The target is an iron-containing alcohol dehydrogenase from Lactobacillales.

Target sequence: MVKKFEFKPSLTLLDHVSDFLKVIPFVFGDLIVTNRYIIDAFDGLYENKVAQFLYLEDYFKAEPTDVALNQILLDLQDRQITRIFAIGGGSVIDVSKCLVYKTAQSFDDIQAMIKLETPAMRDLVILPTTSGTGSEVTNVSVFNREALGTKIGLVSDAFYAKRVVLIPELAKGMPYPVFIASAIDALSHAVESFLSPQATVFSRTFSKEAIQRLLIELEKVAVTHDIPDLKSLNSCLSASTMAGVAFSNAGCGPVHAMAYPIGAKFHLPHGRCIALCLVPTLKQYHQLGVDLSELSGVMKGNADLSDDLDWLYALDDLIMNVLSDKESYPLTEQECLEFSQSVMDNQERLLKHSPIPLQFEDIHTIFKTVAEHK

Starting minibinder sequence: MTIYEKIFEKYKGLDREEFAKRMKENYPDLLDDFSRDDFFFGDDDDDDDSDAMLELYLEDYDDYKK

Predicted structure:
């Protein structure tokens, strides 16, 4: 079996947005892909007279679409653009990845260039404003196909940014519930990539560091229930990026697979669905004989994680404490069966990253454990 | 002031429903609940994951108004 590890973007860490132009000044041919509210918050970026701007709220409302990308590509076709600066969250990053194909005139052209393994024709620089996704270090771009009513993930080596610039100021003041959902999603990226059969010593190094950093910060938050200070936020953003490097190589797994039907039923954000599924899934791995001793060793460095199953209960208590969610999420027996069938039918690519093959009955047990979860 | 403090200050005084409308209109990228940890997708059962993310901002906005 061939296992591979890739880490292509350079990383630059800055304390403040005001430092950015000192390190990477704009030049002719630069395009800033962003939202107006981000630029309006940072005068130095707004007052730039050299770079061009593309404001994505002019093209789509929530998530990027193939139709919106077609319009963007047409609007850009006559401009001389050599570098793309993605300043934003996941949707800004998704669109910006596709803009590395200078000659593309449609979503279909992007797909054709991917199939031909076309190299990037523009440099991509990413400044993420959100944490949790890790999309700044992956080669994946996700779109809604409007006519089909489905999502599609585009995968290309050309989508790896040349440079990622992490500036915690861009994420500062994130609302507490948004921060917690993002931090738990990043934690699950790190845990699942760590346990993945595709993991290498290289990817596990990133997984392990992300787990340790996130647990340290979540334990502080469990005491304060308050937005972390800038130093703590910087640690969480770095950990999210590390988890992104790990899962882009080793994949995510069944925790993310279980989250989809939960989110659909309860209308919960993805990160909260992850929070409900993480420990029930790990418990099932333990029941099936998966050796979790290395993972528990990583986690014990954050105090209050004990041996055997007690560390799983302690982890679950930490997650539920920081969420401060008093709601219950009951599932009927019929719903557990239906959700299990849905995961088996639709999520094989995530299930294949399980440390042990999961059968329908194992998935059903996980959902029953979620249903008994308070 | 942070990006988020600027947003909440700009719309202070609006009720919950009007704030929600402004978030959808002006900050749709903040409501993005798109999973990017998956390389291939099946069908979504929910057409609007952004409403779930919006609720997280509304929880914080309710506290900010106090």
């Amino acid at each position: 079996m061939v296992k591979k590890f890739e880490f292509k973007p350079s990383l630059t860490l800055l304390d403040h947005v005001s430092d950015f132009l000192k390190v990477i000044p704009f030049v002719f041919g630069d395009l800033i892909v962003t939202n107006r509210y981000i630029i309006d918050a940072f005068d130095g970026l707004y007052e730039n007279k050299v770079a061009q701007f593309l404001y994505l709220e002019d093209y789509f409302k929530a998530e990027p679409t193939d139709v919106a990308l077609n319009q963007i590509l047409l609007d850009l076709q006559d401009r001389q653009i050599t570098r793309i600066f993605a300043i934003g969250g996941g949707s800004v990053i998704d669109v910006s990845k596709c803009l590395v194909y200078k000659t593309a005139q449609s979503f279909d052209d992007i797909q054709a260039m991917i199939k031909l393994e076309t190299p990037a024709m523009r440099d991509l620089v990413i400044l993420p404003t959100t944490s949790g996704t890790g999309s700044e270090v992956t080669n994946v771009s996700v779109f809604n196909r409007e006519a089909l009513g489905t999502k599609i993930g585009l995968v290309s080596d050309a989508f790896y940014a040349k440079r990622v610039v992490l500036i915690p100021e861009l994420a500062k003041g994130m609302p507490y519930p948004v921060f917690i959902a993002s931090a738990i999603d990043a934690l699950s990226h790190a845990v699942e990539s760590f346990l993945s059969p595709q993991a290498t010593v290289f990817s596990r190094t990133f997984s392990k560091e992300a787990i340790q950093r996130l647990l340290i910060e979540l334990e502080k938050v469990a005491v304060t229930h308050d937005i972390p200070d800038l130093k703590s936020l910087n640690s969480c953003l770095s950990a999210s990026t590390m988890a992104g490097v790990a899962f882009s190589n080793a994949g995510c797994g069944p925790v993310h697979a279980m989250a989809y039907p939960i989110g659909a039923k309860f209308h919960l954000p993805h990160g909260r669905c992850i929070a409900l599924c993480l420990v029930p899934t790990l418990k099932q791995y333990h029941q099936l004989g998966v050796d979790l001793s290395e993972l528990s060793g990583v986690m014990k460095g954050n105090a209050d994680l004990s041996d055997d199953l007690d560390w799983l209960y302690a982890l679950d208590d930490l997650i539920m404490n920081v969420l401060s969610d008093k709601e219950s999420y009951p599932l009927t027996e019929q719903e557990c069966l239906e959700f299990s069938q849905s995961v088996m039918d639709n999520q094989e690519r995530l299930l294949k990253h399980s440390p042990i093959p999961l059968q329908f009955e194992d998935i059903h047990t996980i959902f029953k454990t979620v249903a008994e979860h308070k | 002031m942070t990006i988020y403090e600027k947003i909440f200050e700009k719309y202070k005084g609006l009720d919950r429903e009007e704030f929600a409308k402004r978030m959808k209109e002006n900050y749709p990228d903040l409501l993005d609940d798109f999973s990017r940890d998956d390389f291939f997708f099946g069908d979504d059962d929910d057409d609007d994951d952004s409403d779930a993310m919006l609720e997280l901002y509304l929880e914080d906005y309710d506290d900010y108004k106090k």

Every structure and every effect on binding described here is a computed prediction, not a measurement.

## Design 1

Is the T2Y/F34M/R36L variant predicted to bind less or more avidly than the starting binder, our first template? Less avidly. In the template, Thr2 touches the target's Lys172, Phe34 lies against its Val142 and Phe143, and Arg36 forms a salt bridge with its Asp94. Leucine cannot form that bridge, but the variant cannot be placed reliably, so the cause remains open.

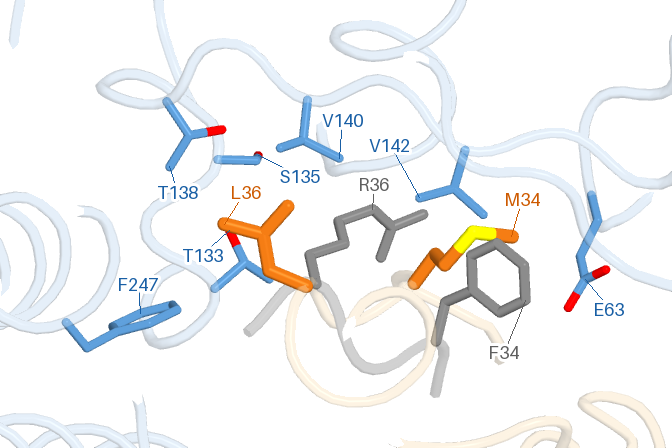
F34M and R36L near target Glu63, Val140 and Val142, with old side chains gray, new ones orange and target residues blue. These views use one predicted model apiece and draw its polar contacts as dashes; some don't hold up in repeat predictions, and the text doesn't count them.

## Design 2

Does F34Y/M53E favour predicted binding or disfavour it? It favours it. The binder shifts, and its residue 34 leaves the target's Val142 patch for Ser182. Binder Glu53 keeps methionine's contact with target Pro269 and adds a hydrogen bond to the His270 backbone. Either mutation could be responsible, and both enter the template.

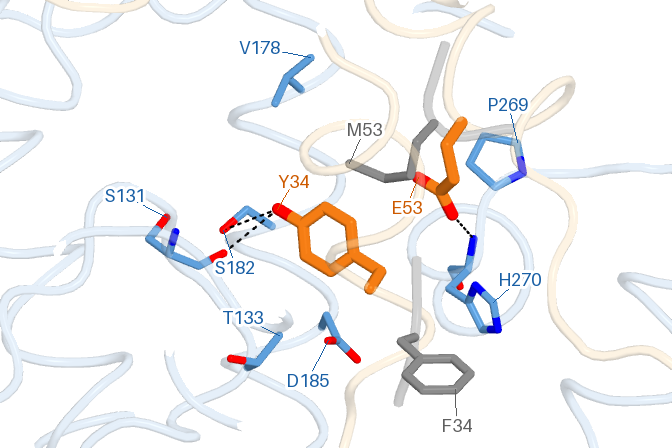
F34Y and M53E near target Ser182, Pro269 and His270, with the old binder laid onto the new pose.

## Design 3

For D33E/D37E/D60S, which way does predicted binding move? Upward. Binder Glu33 retains hydrogen bonds to target Gly90 and Thr130 and also reaches Gly89 and Thr133. Binder Glu37 gains hydrogen bonds to target His189 and His270, while Ser60 touches target Pro175 instead of Pro177. Glutamate's extra reach may help, though no mutation is tested alone. All three join the template.

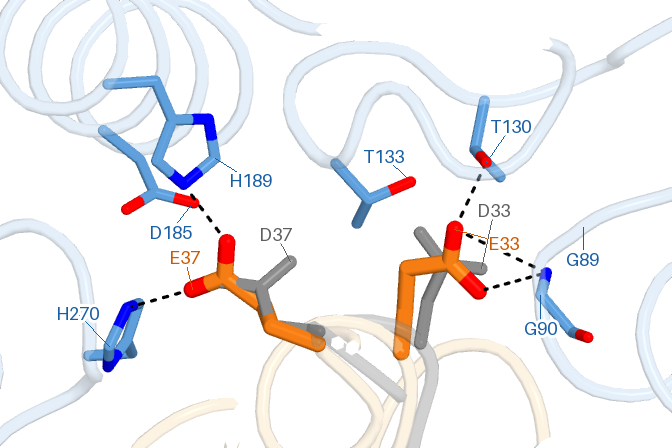
D33E and D37E beside target Gly90, Thr130, His189 and His270.

## Design 4

Is predicted binding diminished by E37L? Yes, it is. In the binder's third helix, leucine rests against target Thr133, His189 and Phe247 but cannot hydrogen-bond to His189 or His270. Those bonds apparently matter more than removing a negative charge beside target Asp185. The template keeps Glu37.

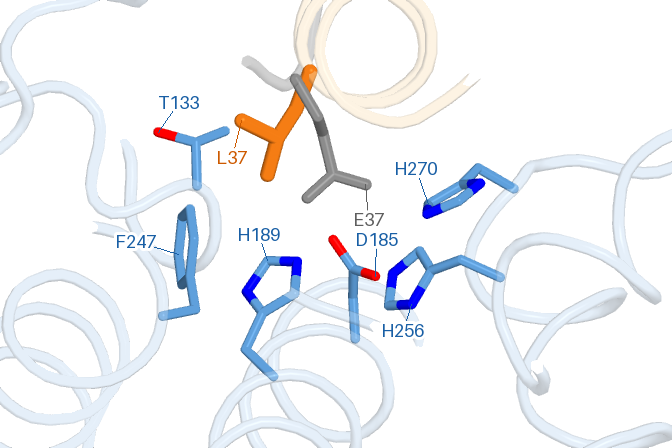
E37L among target Asp185, His189, Phe247 and His270.

## Design 5

Should we expect F8Y/E33K/Y34V to bind less or more avidly than the template? Far less avidly. Binder residue 8 still touches target Pro175. Lys33 gains a salt bridge to target Asp185 but gives up the bonds to Gly90 and Thr130. The binder shifts, with Val34 lying on target Val142, away from tyrosine's site by Ser131 and Ser182. The new charge pair seems a poor exchange for these contacts.

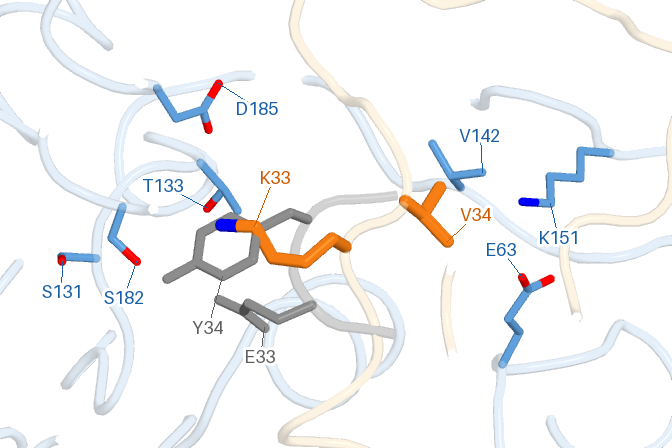
E33K and Y34V near target Ser131, Val142 and Asp185, with the old binder laid onto the new pose.

## Design 6

Does F40G/A52D help modelled binding or hinder it? It hinders it. Glycine removes the binder ring that lay against target His256 and His270, and may also loosen the third helix. Asp52 keeps alanine's target neighbours, His267 to Pro269. The pose changes, and the two effects cannot be separated.

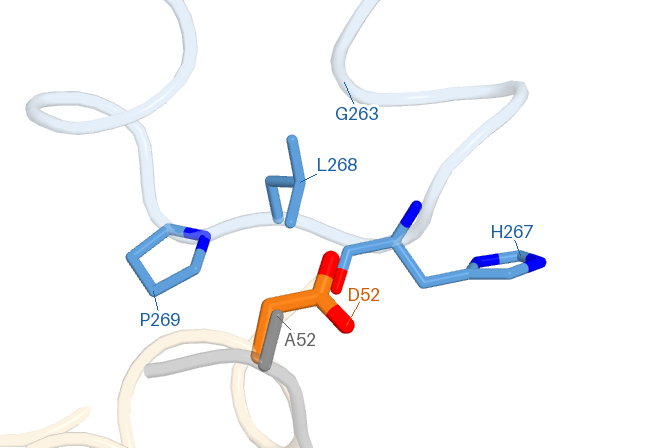
A52D beside target His267, Leu268 and Pro269.

## Design 7

In which direction does E5T move computed binding? Sharply downward. Neither side chain at this position in the binder's first helix holds a lasting contact with the target. Elsewhere, binder Asp38 loses its hold on target Thr138 and Val140, but the local contacts do not explain the result.

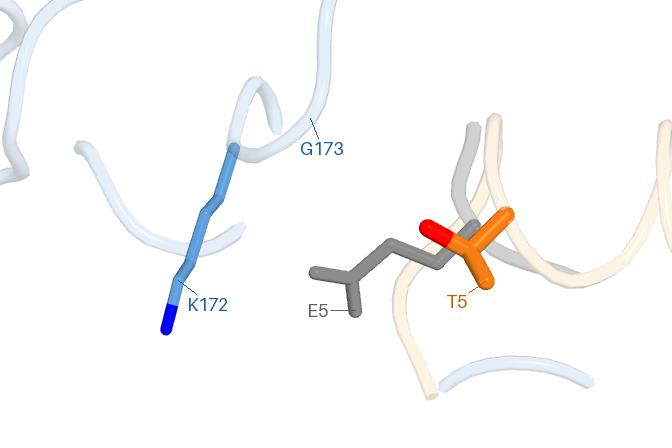
E5T with target Lys172 and Gly173.

## Design 8

Does Y4N/D38H weaken predicted binding? Yes, greatly. In the template, Tyr4 covers the target loop from Gly173 to Pro175, and Asp38 hydrogen-bonds to target Thr138. Asparagine offers less surface and histidine changes both shape and charge, but without a dependable pose for the variant these are only possible causes.

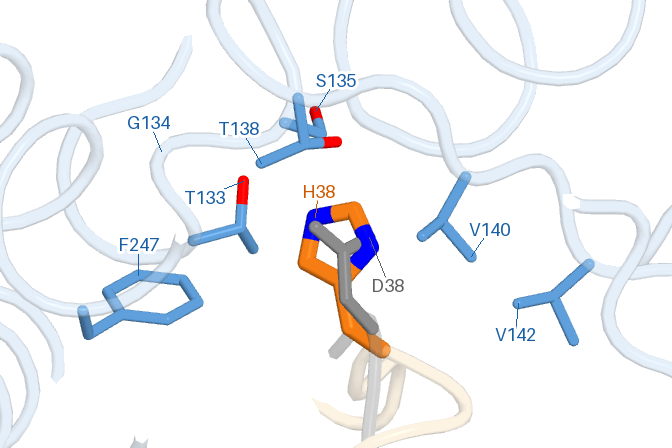
D38H near target Thr138, Val140 and Val142.

## Design 9

Is D46L modelled to bind less or more tightly than the template? Less tightly. This binder loop residue touches target Tyr260 either way, so its own contacts give no clear reason. The cost may be indirect, since binder Tyr34 loses its hydrogen bond to the target's Ser131 backbone.

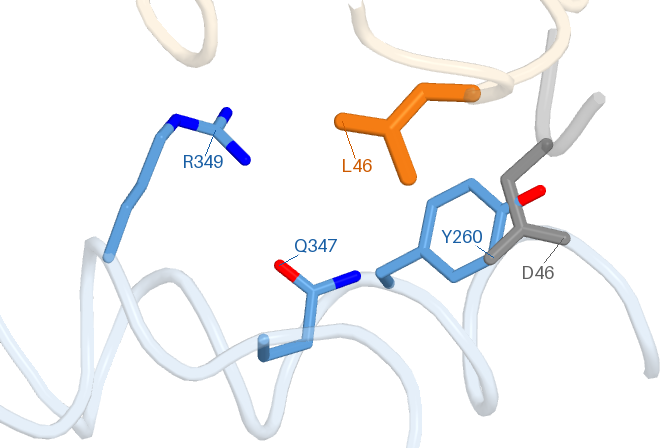
D46L near target Tyr260, Gln347 and Arg349.

## Design 10

Does the prediction favour L30I/Y34Q or disfavour it? It disfavours it. Binder Ile30 meets target Tyr37 as leucine did. Gln34 keeps target His270 but loses Ser131, Gly132, Thr133 and Ser182. Both mutations may contribute, although the contacts suggest that a flexible amide fills this site less well than a tyrosine ring.

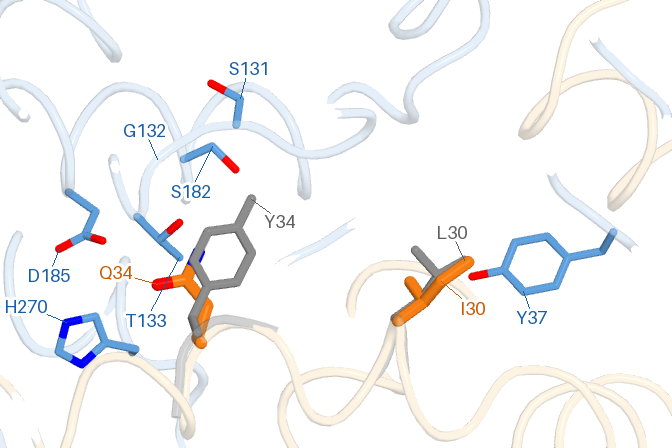
L30I and Y34Q with target Tyr37, Ser131, Ser182 and His270.

## Design 11

Where does F40D take predicted binding? Downward. Binder Phe40 lies against target His256 and His270, whereas aspartate finds no stable partner. Together with the earlier glycine variant, this suggests that the position needs a large hydrophobic side chain.

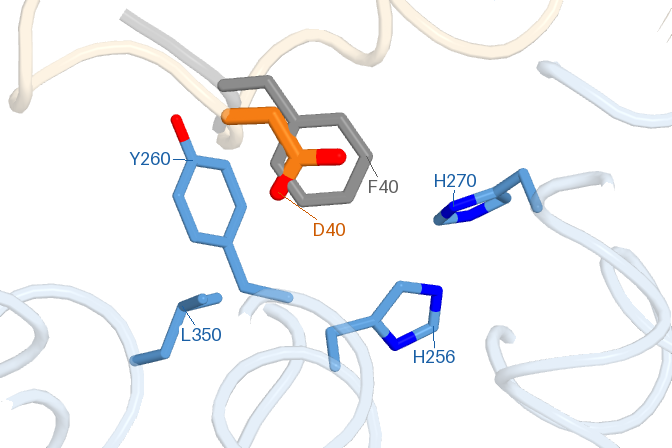
F40D near target His256, Tyr260 and His270.

## Design 12

Is computed binding reduced in the Y34T variant? Yes, severely. The binder shifts, and Thr34 contacts target Val142 and Lys151 instead of the site lined by Ser131, Ser182 and His270. This single mutation shows that binder residue 34 matters in its own right. Threonine, like valine, is probably too short to fill tyrosine's place.

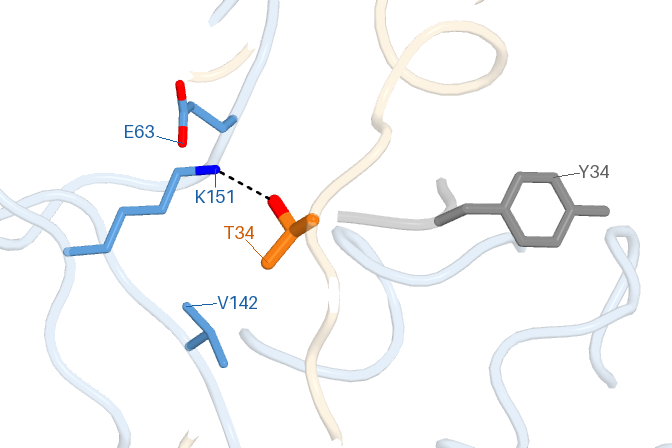
Y34T near target Glu63, Val142 and Lys151, with the old binder laid onto the new pose.

## Design 13

Would you expect D43G to bind less or more avidly than the template? More avidly, by prediction. This binder loop residue only grazes the target, at Thr150 before and Arg349 after. Elsewhere, binder Ser35 and Asp38 gain hydrogen bonds to target Lys151 and Tyr260 respectively, though Tyr34 loses its bond to target Ser131. A more flexible, less acidic loop may let the neighbouring helix settle differently. Gly43 joins the template.

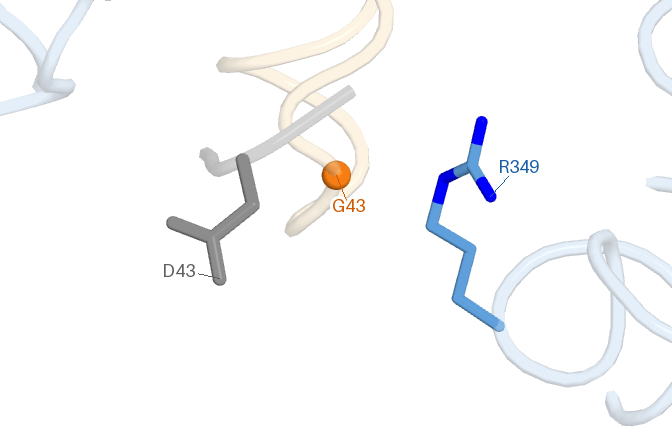
D43G near target Arg349, with the old binder laid onto the new pose.

## Design 14

Does S35W/D38Y work for or against predicted binding? Strongly against it. Binder Trp35 spreads over target Glu63, Pro64, Val142, Phe143 and Lys151 but loses serine's hydrogen bond. Tyr38 still touches target Tyr260, without aspartate's hydrogen bond to it or salt bridge to Arg349. Binder Phe40 also loses contacts, so the added bulk seems to disturb the fit.

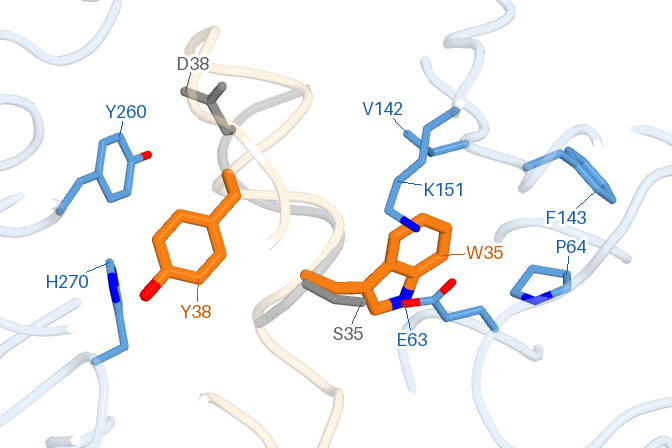
S35W and D38Y with target Pro64, Val142, Lys151 and Tyr260.

## Design 15

For D46E/E53M, what is the direction of any change in modelled binding? There is no clear change. Binder Glu46 loses aspartate's salt bridge to target Lys151. Met53 trades the hydrogen bond to target His270 for contact with Val178. The effects may be small or may cancel, and the template stays as it is.

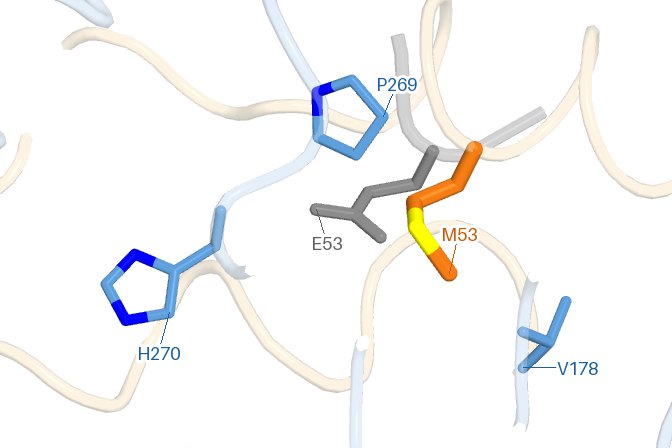
E53M beside target Val178, Pro269 and His270.

## Design 16

Is predicted binding diminished by D48I/E53D/L56M? Yes, by a large margin. Binder residue 48 has no persistent target contact in either form, and Met56 keeps leucine's partners. The shorter Asp53 only brushes target Pro269 and His270, and binder Glu37 loses its bonds to target His256 and His270. A looser fit around these histidines is a plausible cause, but no single mutation can be blamed.

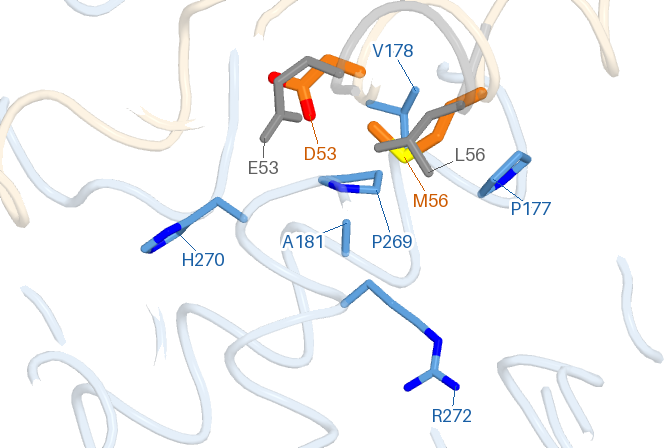
E53D and L56M near target Pro177, Val178, Pro269 and His270.

## What the target wants

The best design is Design 13, which carries D33E/F34Y/D37E/D43G/M53E/D60S. It is predicted to bind far better than the starting binder, with a confidently modelled interface.

Final sequence: MTIYEKIFEKYKGLDREEFAKRMKENYPDLLDEYSREDFFFGGDDDDDDSDAELELYLESYDDYKK

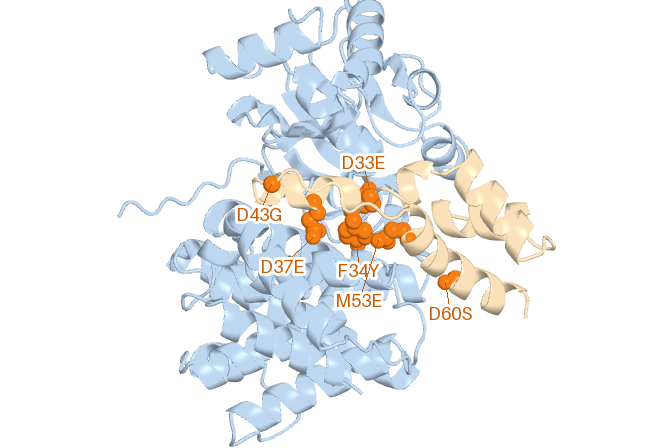
The whole final complex, with the target pale blue, the binder pale orange and side chains that differ from the start as orange spheres.

The predictions favour a binder centred on its third helix and the loop before it. They prefer tyrosine at 34, against target Thr133, Asp185 and His270, and glutamate at 37, hydrogen-bonded to target His189, His256 and His270. Glutamate suits position 33, by target Gly90 and Thr130, and a large hydrophobic ring suits 40. Around these, the best design keeps Ser35, Arg36 and Asp38 as polar partners for target Lys151, Asp94 and Arg349 respectively, and benefits from glycine at 43.

On the flanks, binder Tyr4 covers the target loop around Pro175, while Ala52, Leu56 and Tyr57 lie along the surface formed by target Val178 and Pro269 and their neighbours. Binder position 53 appears to accept a long side chain, either glutamate or methionine.

The predictions argue against shrinking binder residue 34 or 40, putting leucine at 37, or placing bulky aromatics at 35 and 38 together. They also favour keeping Glu5 over threonine and Asp46 over leucine, so a residue with little direct contact is not necessarily free to change.